Client: The target is a calcineurin-like phosphoesterase domain-containing protein from Desulforamulus ferrireducens.

Target sequence: MLGRIFIPPTLLESTEKKVLHLSDTPTTLYPAIQQLISSLKPDVVIHTGDLADDIKLENNPHLLAYYSRSIVPLLAALENSQAEQLFIVPGNHDHVDVITQHIQKIELLPEGSQLQIGCSTFGLAHRLKKLPQQAEFHLYGHNFRQPLHEQQDAHYLNGLNHIHVILLPSNRIFKISYPWSTNHDRRMTKNLPKTI

Starting nanobody, numbered sequentially like the target: QVQLVETGGGLVQAGGSLRLSCAASGSTSNLRTAGWFRQAPGKEREFVATISLRFDATYYADSVKGRFTISRDNGKNMVYLQMHSLKPEDTAIYYCAADWKYIGPRPERFDYWGQGTQVTVSS

The predicted pose of the binder on its target:
Amino acid sequence: MLGRIFIPPTLLESTEKKVLHLSDTPTTLYPAIQQLISSLKPDVVIHTGDLADDIKLENNPHLLAYYSRSIVPLLAALENSQAEQLFIVPGNHDHVDVITQHIQKIELLPEGSQLQIGCSTFGLAHRLKKLPQQAEFHLYGHNFRQPLHEQQDAHYLNGLNHIHVILLPSNRIFKISYPWSTNHDRRMTKNLPKTI
Amino acid sequence: QVQLVETGGGLVQAGGSLRLSCAASGSTSNLRTAGWFRQAPGKEREFVATISLRFDATYYADSVKGRFTISRDNGKNMVYLQMHSLKPEDTAIYYCAADWKYIGPRPERFDYWGQGTQVTVSS
Repeated sequence: MLGRIFIPPTLLESTEKKVLHLSDTPTTLYPAIQQLISSLKPDVVIHTGDLADDIKLENNPHLLAYYSRSIVPLLAALENSQAEQLFIVPGNHDHVDVITQHIQKIELLPEGSQLQIGCSTFGLAHRLKKLPQQAEFHLYGHNFRQPLHEQQDAHYLNGLNHIHVILLPSNRIFKISYPWSTNHDRRMTKNLPKTI
Repeated sequence: QVQLVETGGGLVQAGGSLRLSCAASGSTSNLRTAGWFRQAPGKEREFVATISLRFDATYYADSVKGRFTISRDNGKNMVYLQMHSLKPEDTAIYYCAADWKYIGPRPERFDYWGQGTQVTVSS
């Protein structure tokens, strides 16, 4: 029921800059994300899209008002965090104009954006095929696809599969499991709740 | 109020390089984003590149990826477009634009625009 996100002790003890990567988050995950951010205290948070993934807004455009209210706790958790840099790459189930109504510190970036954090380059997209051609870290989500051909000396991190924490400047990557119910809550089956 | 002035346009041979500059003046401390757009005769204004003025996140049109680089100079209120491997189809008036919370390719969302600078690429 309640899924806790386990944080390795070595990660909590690190003094390096912490980059937290999330993607395709169902609304039921938001309390666990708030606890994660409070414990980990990441310096940078990057969400690679589908903020309220259980709503499937692209397929349910009539739920826009519900989407707008539903994303508020996640955006508030990010805005109120100690993170110095906050980025969202909107996905296919997101609405850019609605998101901009709720943010101040957060920057919205289109798919294919490039970013430098410390001495490391990041390529960001929701969908794998929209990633820029060159970066040291490619962050994405959307589905379980993996690249057929990887750029040499690059890391491809699918935020649907794992929560990632990247330590800079060491470039250590921690792959942290989502709670076991997360894929069900993303409505990856046909048994999703219909009450709102 | 914000004024944007582009410089660095001109005539260059195909395969050549050019660097455009955009100087911002006025109440610039609240600007979040800047970008470059271009318009060839008889065509609609086309997105080229954008940059976040706080964190230097960048986004490029597919037609210029790998050839153009957007950058900025914090201390001078300057945004640059470094163009390499120029092609005749890059010929256009290049416009600097500023200010929106999203660096995506939506010209109608940018509040401030420069007058433009002509880039002509000869074969």

Consultant: All structures and binding effects here are computed, not measured.

Client: Do the nanobody changes D99S, Y102F and R106K compromise binding relative to the start?

Consultant: No, an improvement is predicted, making this mutant the incumbent. All three lie in CDR3. F102 still rests against target L108, L109 and P110 but leaves V96, while S99 and K106 make no lasting contact. Dropping a hydroxyl may suit that nonpolar patch, though no change is tested alone.

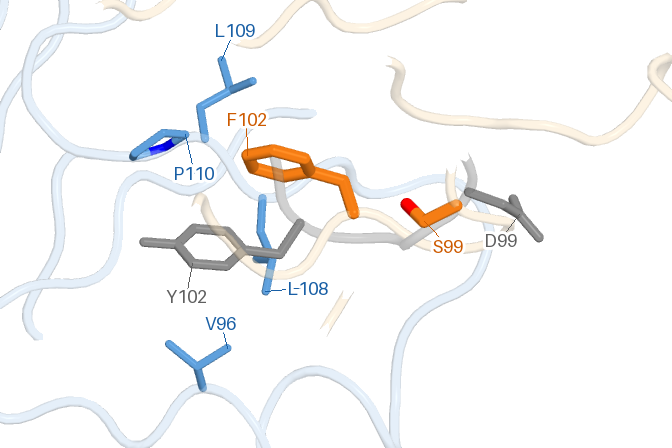
Y102F and D99S near target V96, L108, L109 and P110, with old side chains gray, new ones orange and target residues blue. Only one of the repeated predictions is pictured each time, with dashes for its possible hydrogen bonds; the description keeps to bonds found in a majority of the models.

Client: What do you predict for complex formation with R54S, F55I and T58E?

Consultant: It is predicted to be strongly disfavoured, with no reliable binding arrangement. In the incumbent's CDR2, R54 hydrogen-bonds to the target's K105 backbone and forms a salt bridge with its E107. F55 lies against target Q85, F87 and E107, and T58 pairs backbones with target Q114. Losing both charge and ring plausibly undermines this loop.

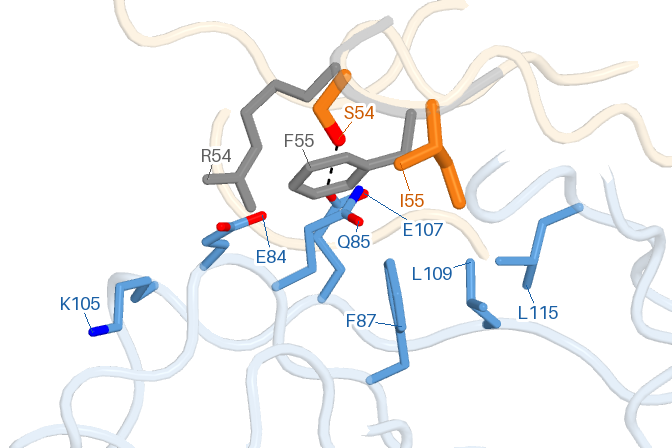
F55I and R54S near target Q85, F87, K105 and E107.

Client: Is the D56G, P107E mutant a stronger or weaker binder than the incumbent?

Consultant: Neither, it is predicted to be about on par, so the incumbent stays. CDR2 position 56 only grazes target Q114 either way, and CDR3 position 107 has no lasting contact. Binder R54 loses its bonds while binder I103 gains target L109 and P110, perhaps compensating.

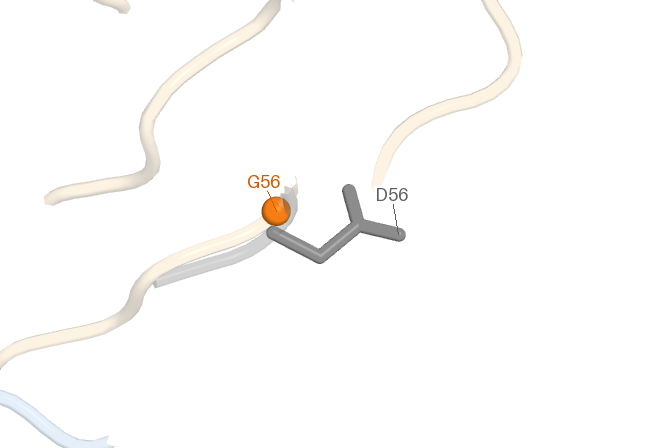
D56G, with no target residue close enough to draw.

Client: How does the R54Y, F102Y, R109E mutant fare against the incumbent?

Consultant: Far worse in the prediction, with no dependable placement. Binder R54 and R109 form salt bridges with target E107 and D97 respectively. Both positive charges go, and the new glutamate could repel D97. Tyrosine at 102 docks in the starting design, so it seems the lesser suspect.

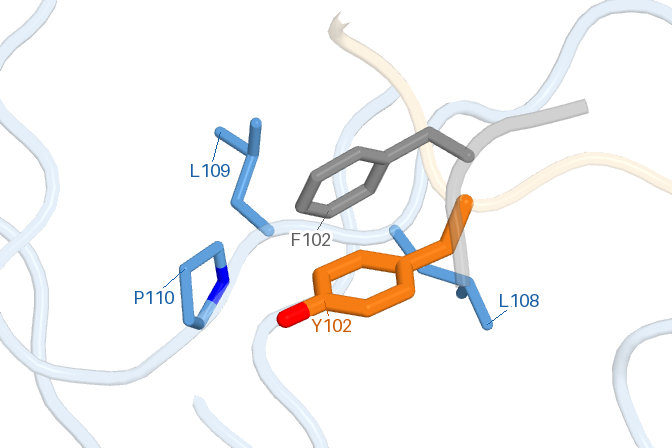
F102Y beside target L108, L109 and P110.

Client: Do R32D, R54Y and F55N compromise binding?

Consultant: Yes, severely, according to the model, which finds no convincing complex. R32 in CDR1 only brushes target Q104, so I suspect CDR2 more: tyrosine cannot replace R54's charge, and small, polar asparagine is a poor substitute for the ring against target F87.

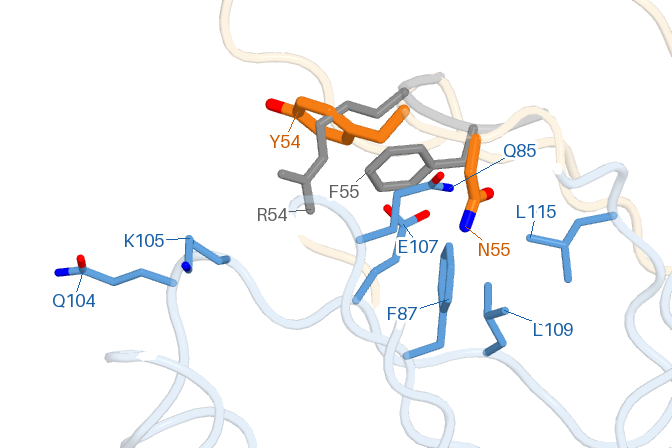
R54Y and F55N overlaid on the incumbent's pose, near target F87, K105 and E107.

Client: Predict the effect of F55I, F102L and R109S on complex formation.

Consultant: It is predicted to be heavily disfavoured, and the placement becomes uncertain. Binder R54 remains, but the rings facing target F87 and L108 to P110 go, along with the bridge to target D97. Isoleucine and leucine are still hydrophobic, so flat shape may matter too.

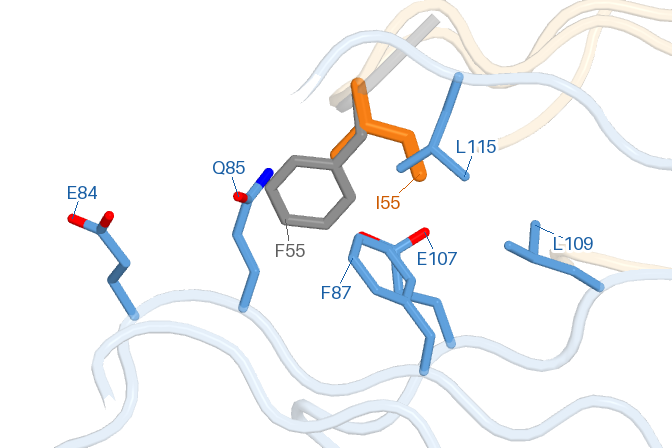
F55I near target Q85, F87 and E107.

Client: Is the R32H, T58Y, K101W mutant stronger or weaker?

Consultant: Much weaker, the model predicts, with no trustworthy pose. K101 in CDR3 touches target T100 and hydrogen-bonds to the backbone of target T100 and I103. Tryptophan lacks that flexible, charged tip, and tyrosine might disturb the backbone pairing with target Q114. R32 has little contact to lose.

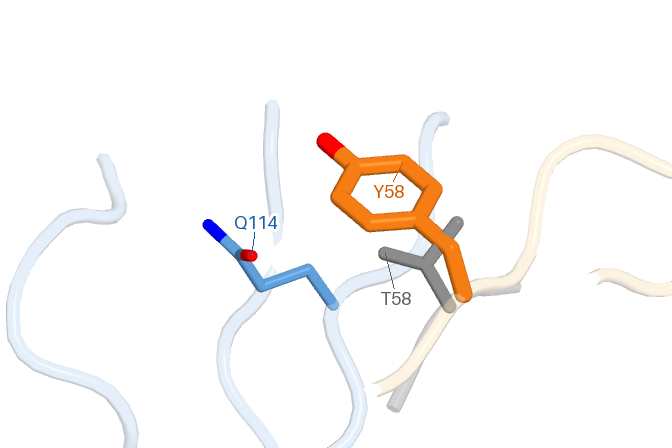
T58Y beside target Q114.

Client: Briefly, how does the R54K, T58I, R109Y mutant fare?

Consultant: It is predicted to fare worse. K54 keeps the charge but scarcely reaches target E107 and loses the K105 backbone bond, suggesting that arginine's longer, forked side chain matters. I58 keeps the bond to target Q114. Y109 only skims target D97, and binder F102 leaves target L109 and P110.

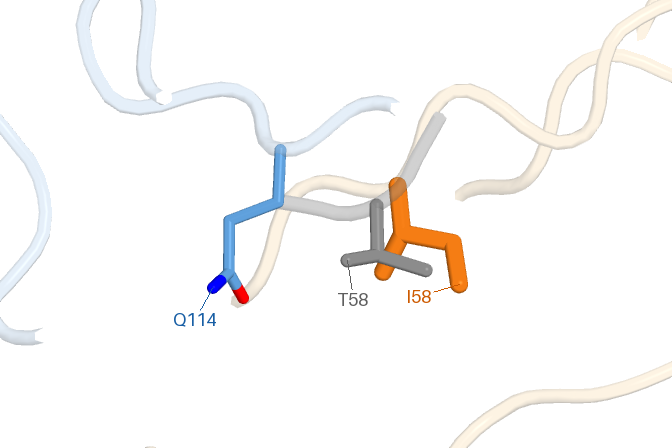
T58I beside target Q114.

Client: Do R54K, Y59Q and F102M compromise binding?

Consultant: Yes, a large loss is predicted, with no settled docking. Y59 in CDR2 normally covers target P110, E111 and G112, and F102 meets P110 too. Replacing both rings with flexible chains probably loosens the hold on that loop, on top of losing R54.

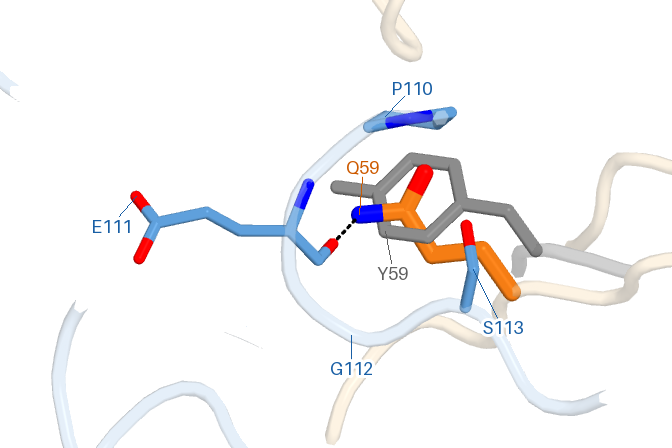
Y59Q near target P110, E111, G112 and S113.

Client: What is the outlook for complex formation with T58G, K101R and F102S?

Consultant: It is predicted to be sharply disfavoured, without a credible pose. Serine is too small and polar to cover target L108 to P110 as F102 does. Glycine may loosen the backbone facing target Q114, and arginine may not reproduce K101's bonds around target T100.

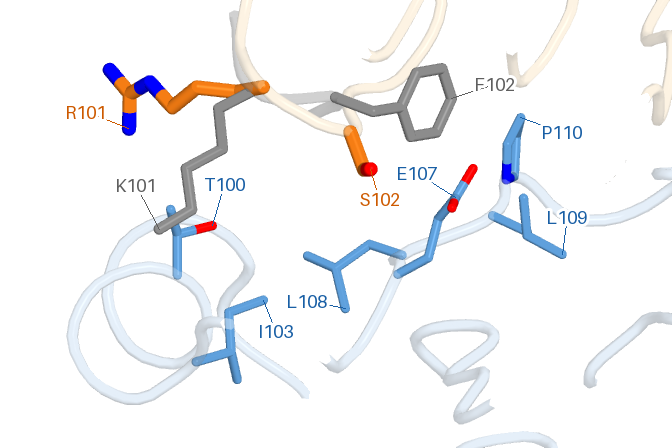
F102S and K101R overlaid on the incumbent's pose, near target T100, I103, L108, L109 and P110.

Client: Is the S52G, R109Y mutant stronger or weaker?

Consultant: About on par in the prediction, and the incumbent stays. The hydrogen bond from CDR2's S52 to target E107 disappears, as do R109's bridge to target D97 and some F102 contacts. Both bonds therefore look dispensable, which shifts suspicion in the earlier R109Y mutant toward R54K or T58I.

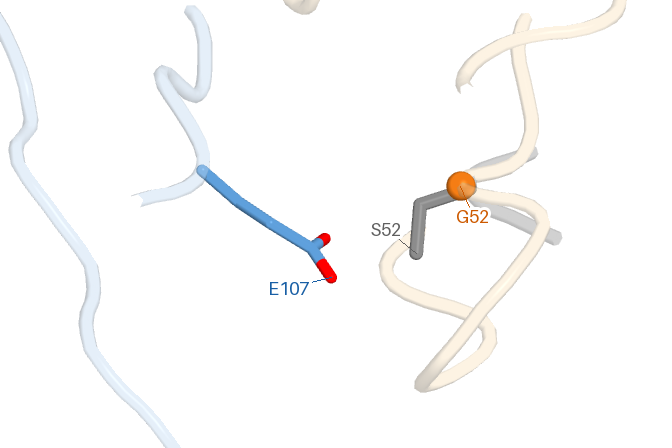
S52G beside target E107.

Client: How does the D56G, W100L, F110Y mutant compare?

Consultant: It is predicted to fare better and becomes the incumbent. G56 still only grazes target Q114, and CDR3 positions 100 and 110 have no lasting contact before or after. The effect may be indirect: binder F102 trades target L109 and P110 for T100, while binder I103 gains target E107 and L109.

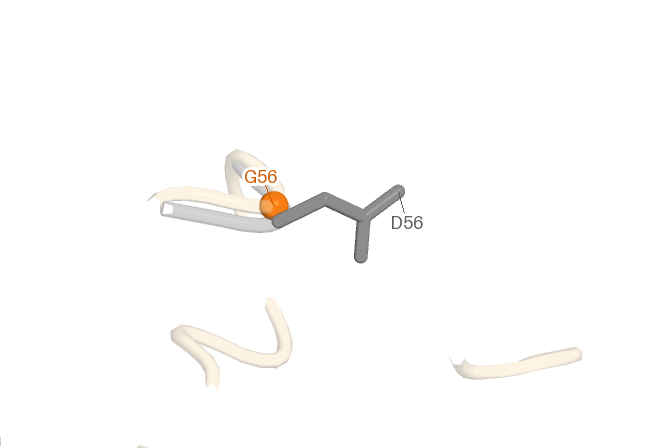
D56G, with no target residue within drawing range.

Client: Do S52T, T58I and K101R compromise binding relative to this incumbent?

Consultant: Yes, binding is predicted to weaken. T52 keeps the bond to target E107, I58 keeps the one to Q114, and R101 gains one to the target's T100 backbone. However, binder A57 loses target L115 and binder I103 loses target E107. Larger side chains may nudge the loops away, offsetting the extra bond.

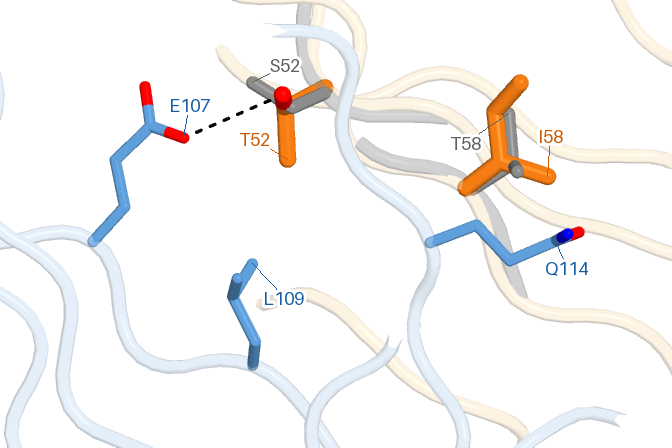
T58I and S52T near target E107, L109 and Q114.

Client: Predict complex formation for A57L, K101R and I103F.

Consultant: It is predicted to be greatly disfavoured, with no well-defined complex. A57 in CDR2 nestles against target L109 and L115, and I103 in CDR3 also meets L109. Enlarging both may overcrowd that spot, though replacing K101 beside target T100 could contribute.

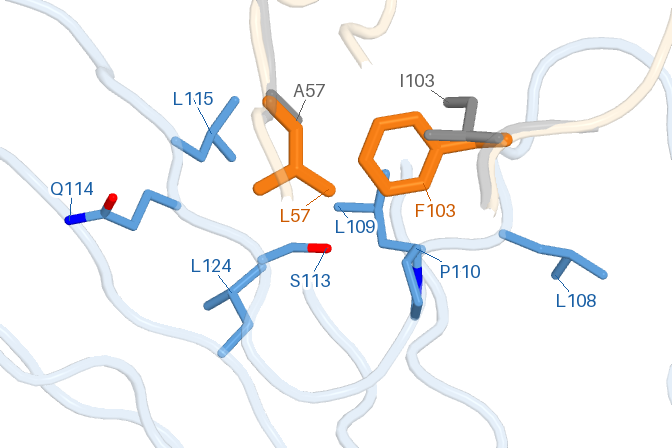
I103F and A57L overlaid on the incumbent's pose, near target L109, P110 and L115.

Client: Is the T33A, G104T mutant stronger or weaker?

Consultant: Stronger, by prediction, so it becomes the incumbent. Position 33 in CDR1 has no lasting contact, and 104 in CDR3 just brushes target P110 before and after. Binder F102 gains target L108, while binder I103 leaves target E107. Threonine might stiffen the loop, but the contacts don't explain the gain.

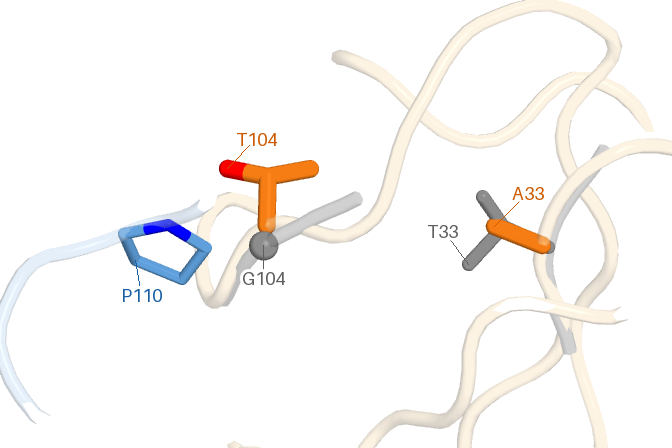
G104T and T33A, with target P110.

Client: Which design is best overall?

Consultant: This incumbent, predicted to bind far better than the start, with a confidently modelled interface. It carries T33A, D56G, D99S, W100L, Y102F, G104T, R106K and F110Y.

Final sequence: QVQLVETGGGLVQAGGSLRLSCAASGSTSNLRAAGWFRQAPGKEREFVATISLRFGATYYADSVKGRFTISRDNGKNMVYLQMHSLKPEDTAIYYCAASLKFITPKPERYDYWGQGTQVTVSS

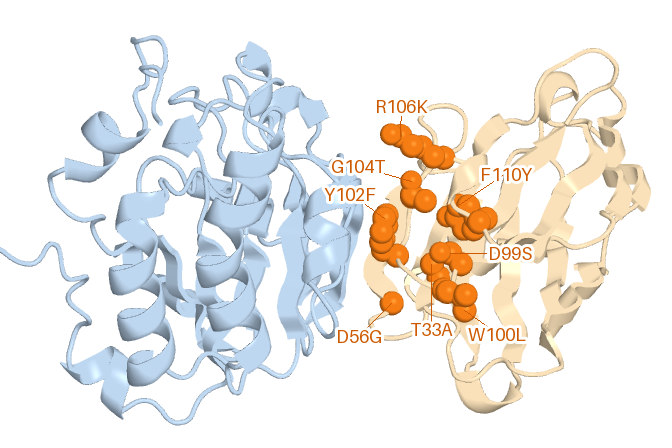
The final complex, target pale blue and binder pale orange, with changed side chains as orange spheres.

Client: What does this target want from a binder?

Consultant: The predictions favour preserving CDR2's contacts: arginine at 54 for target K105 and E107, phenylalanine at 55 against F87, small alanine at 57 against L109 and L115, threonine at 58 pairing backbones with Q114, and tyrosine at 59 over P110 to S113. In CDR3, they favour lysine at 101, an aromatic ring at 102 near target V96 and L108, and isoleucine at 103 against L109 and P110. Binder S52 and R109 appear more negotiable.

They disfavour stripping those rings, replacing R54 even with lysine, or adding bulk at 57, 58, 101 and 103. The gains come mostly with changes outside the direct contacts. Since every mutant combines changes, each single-position preference remains an inference.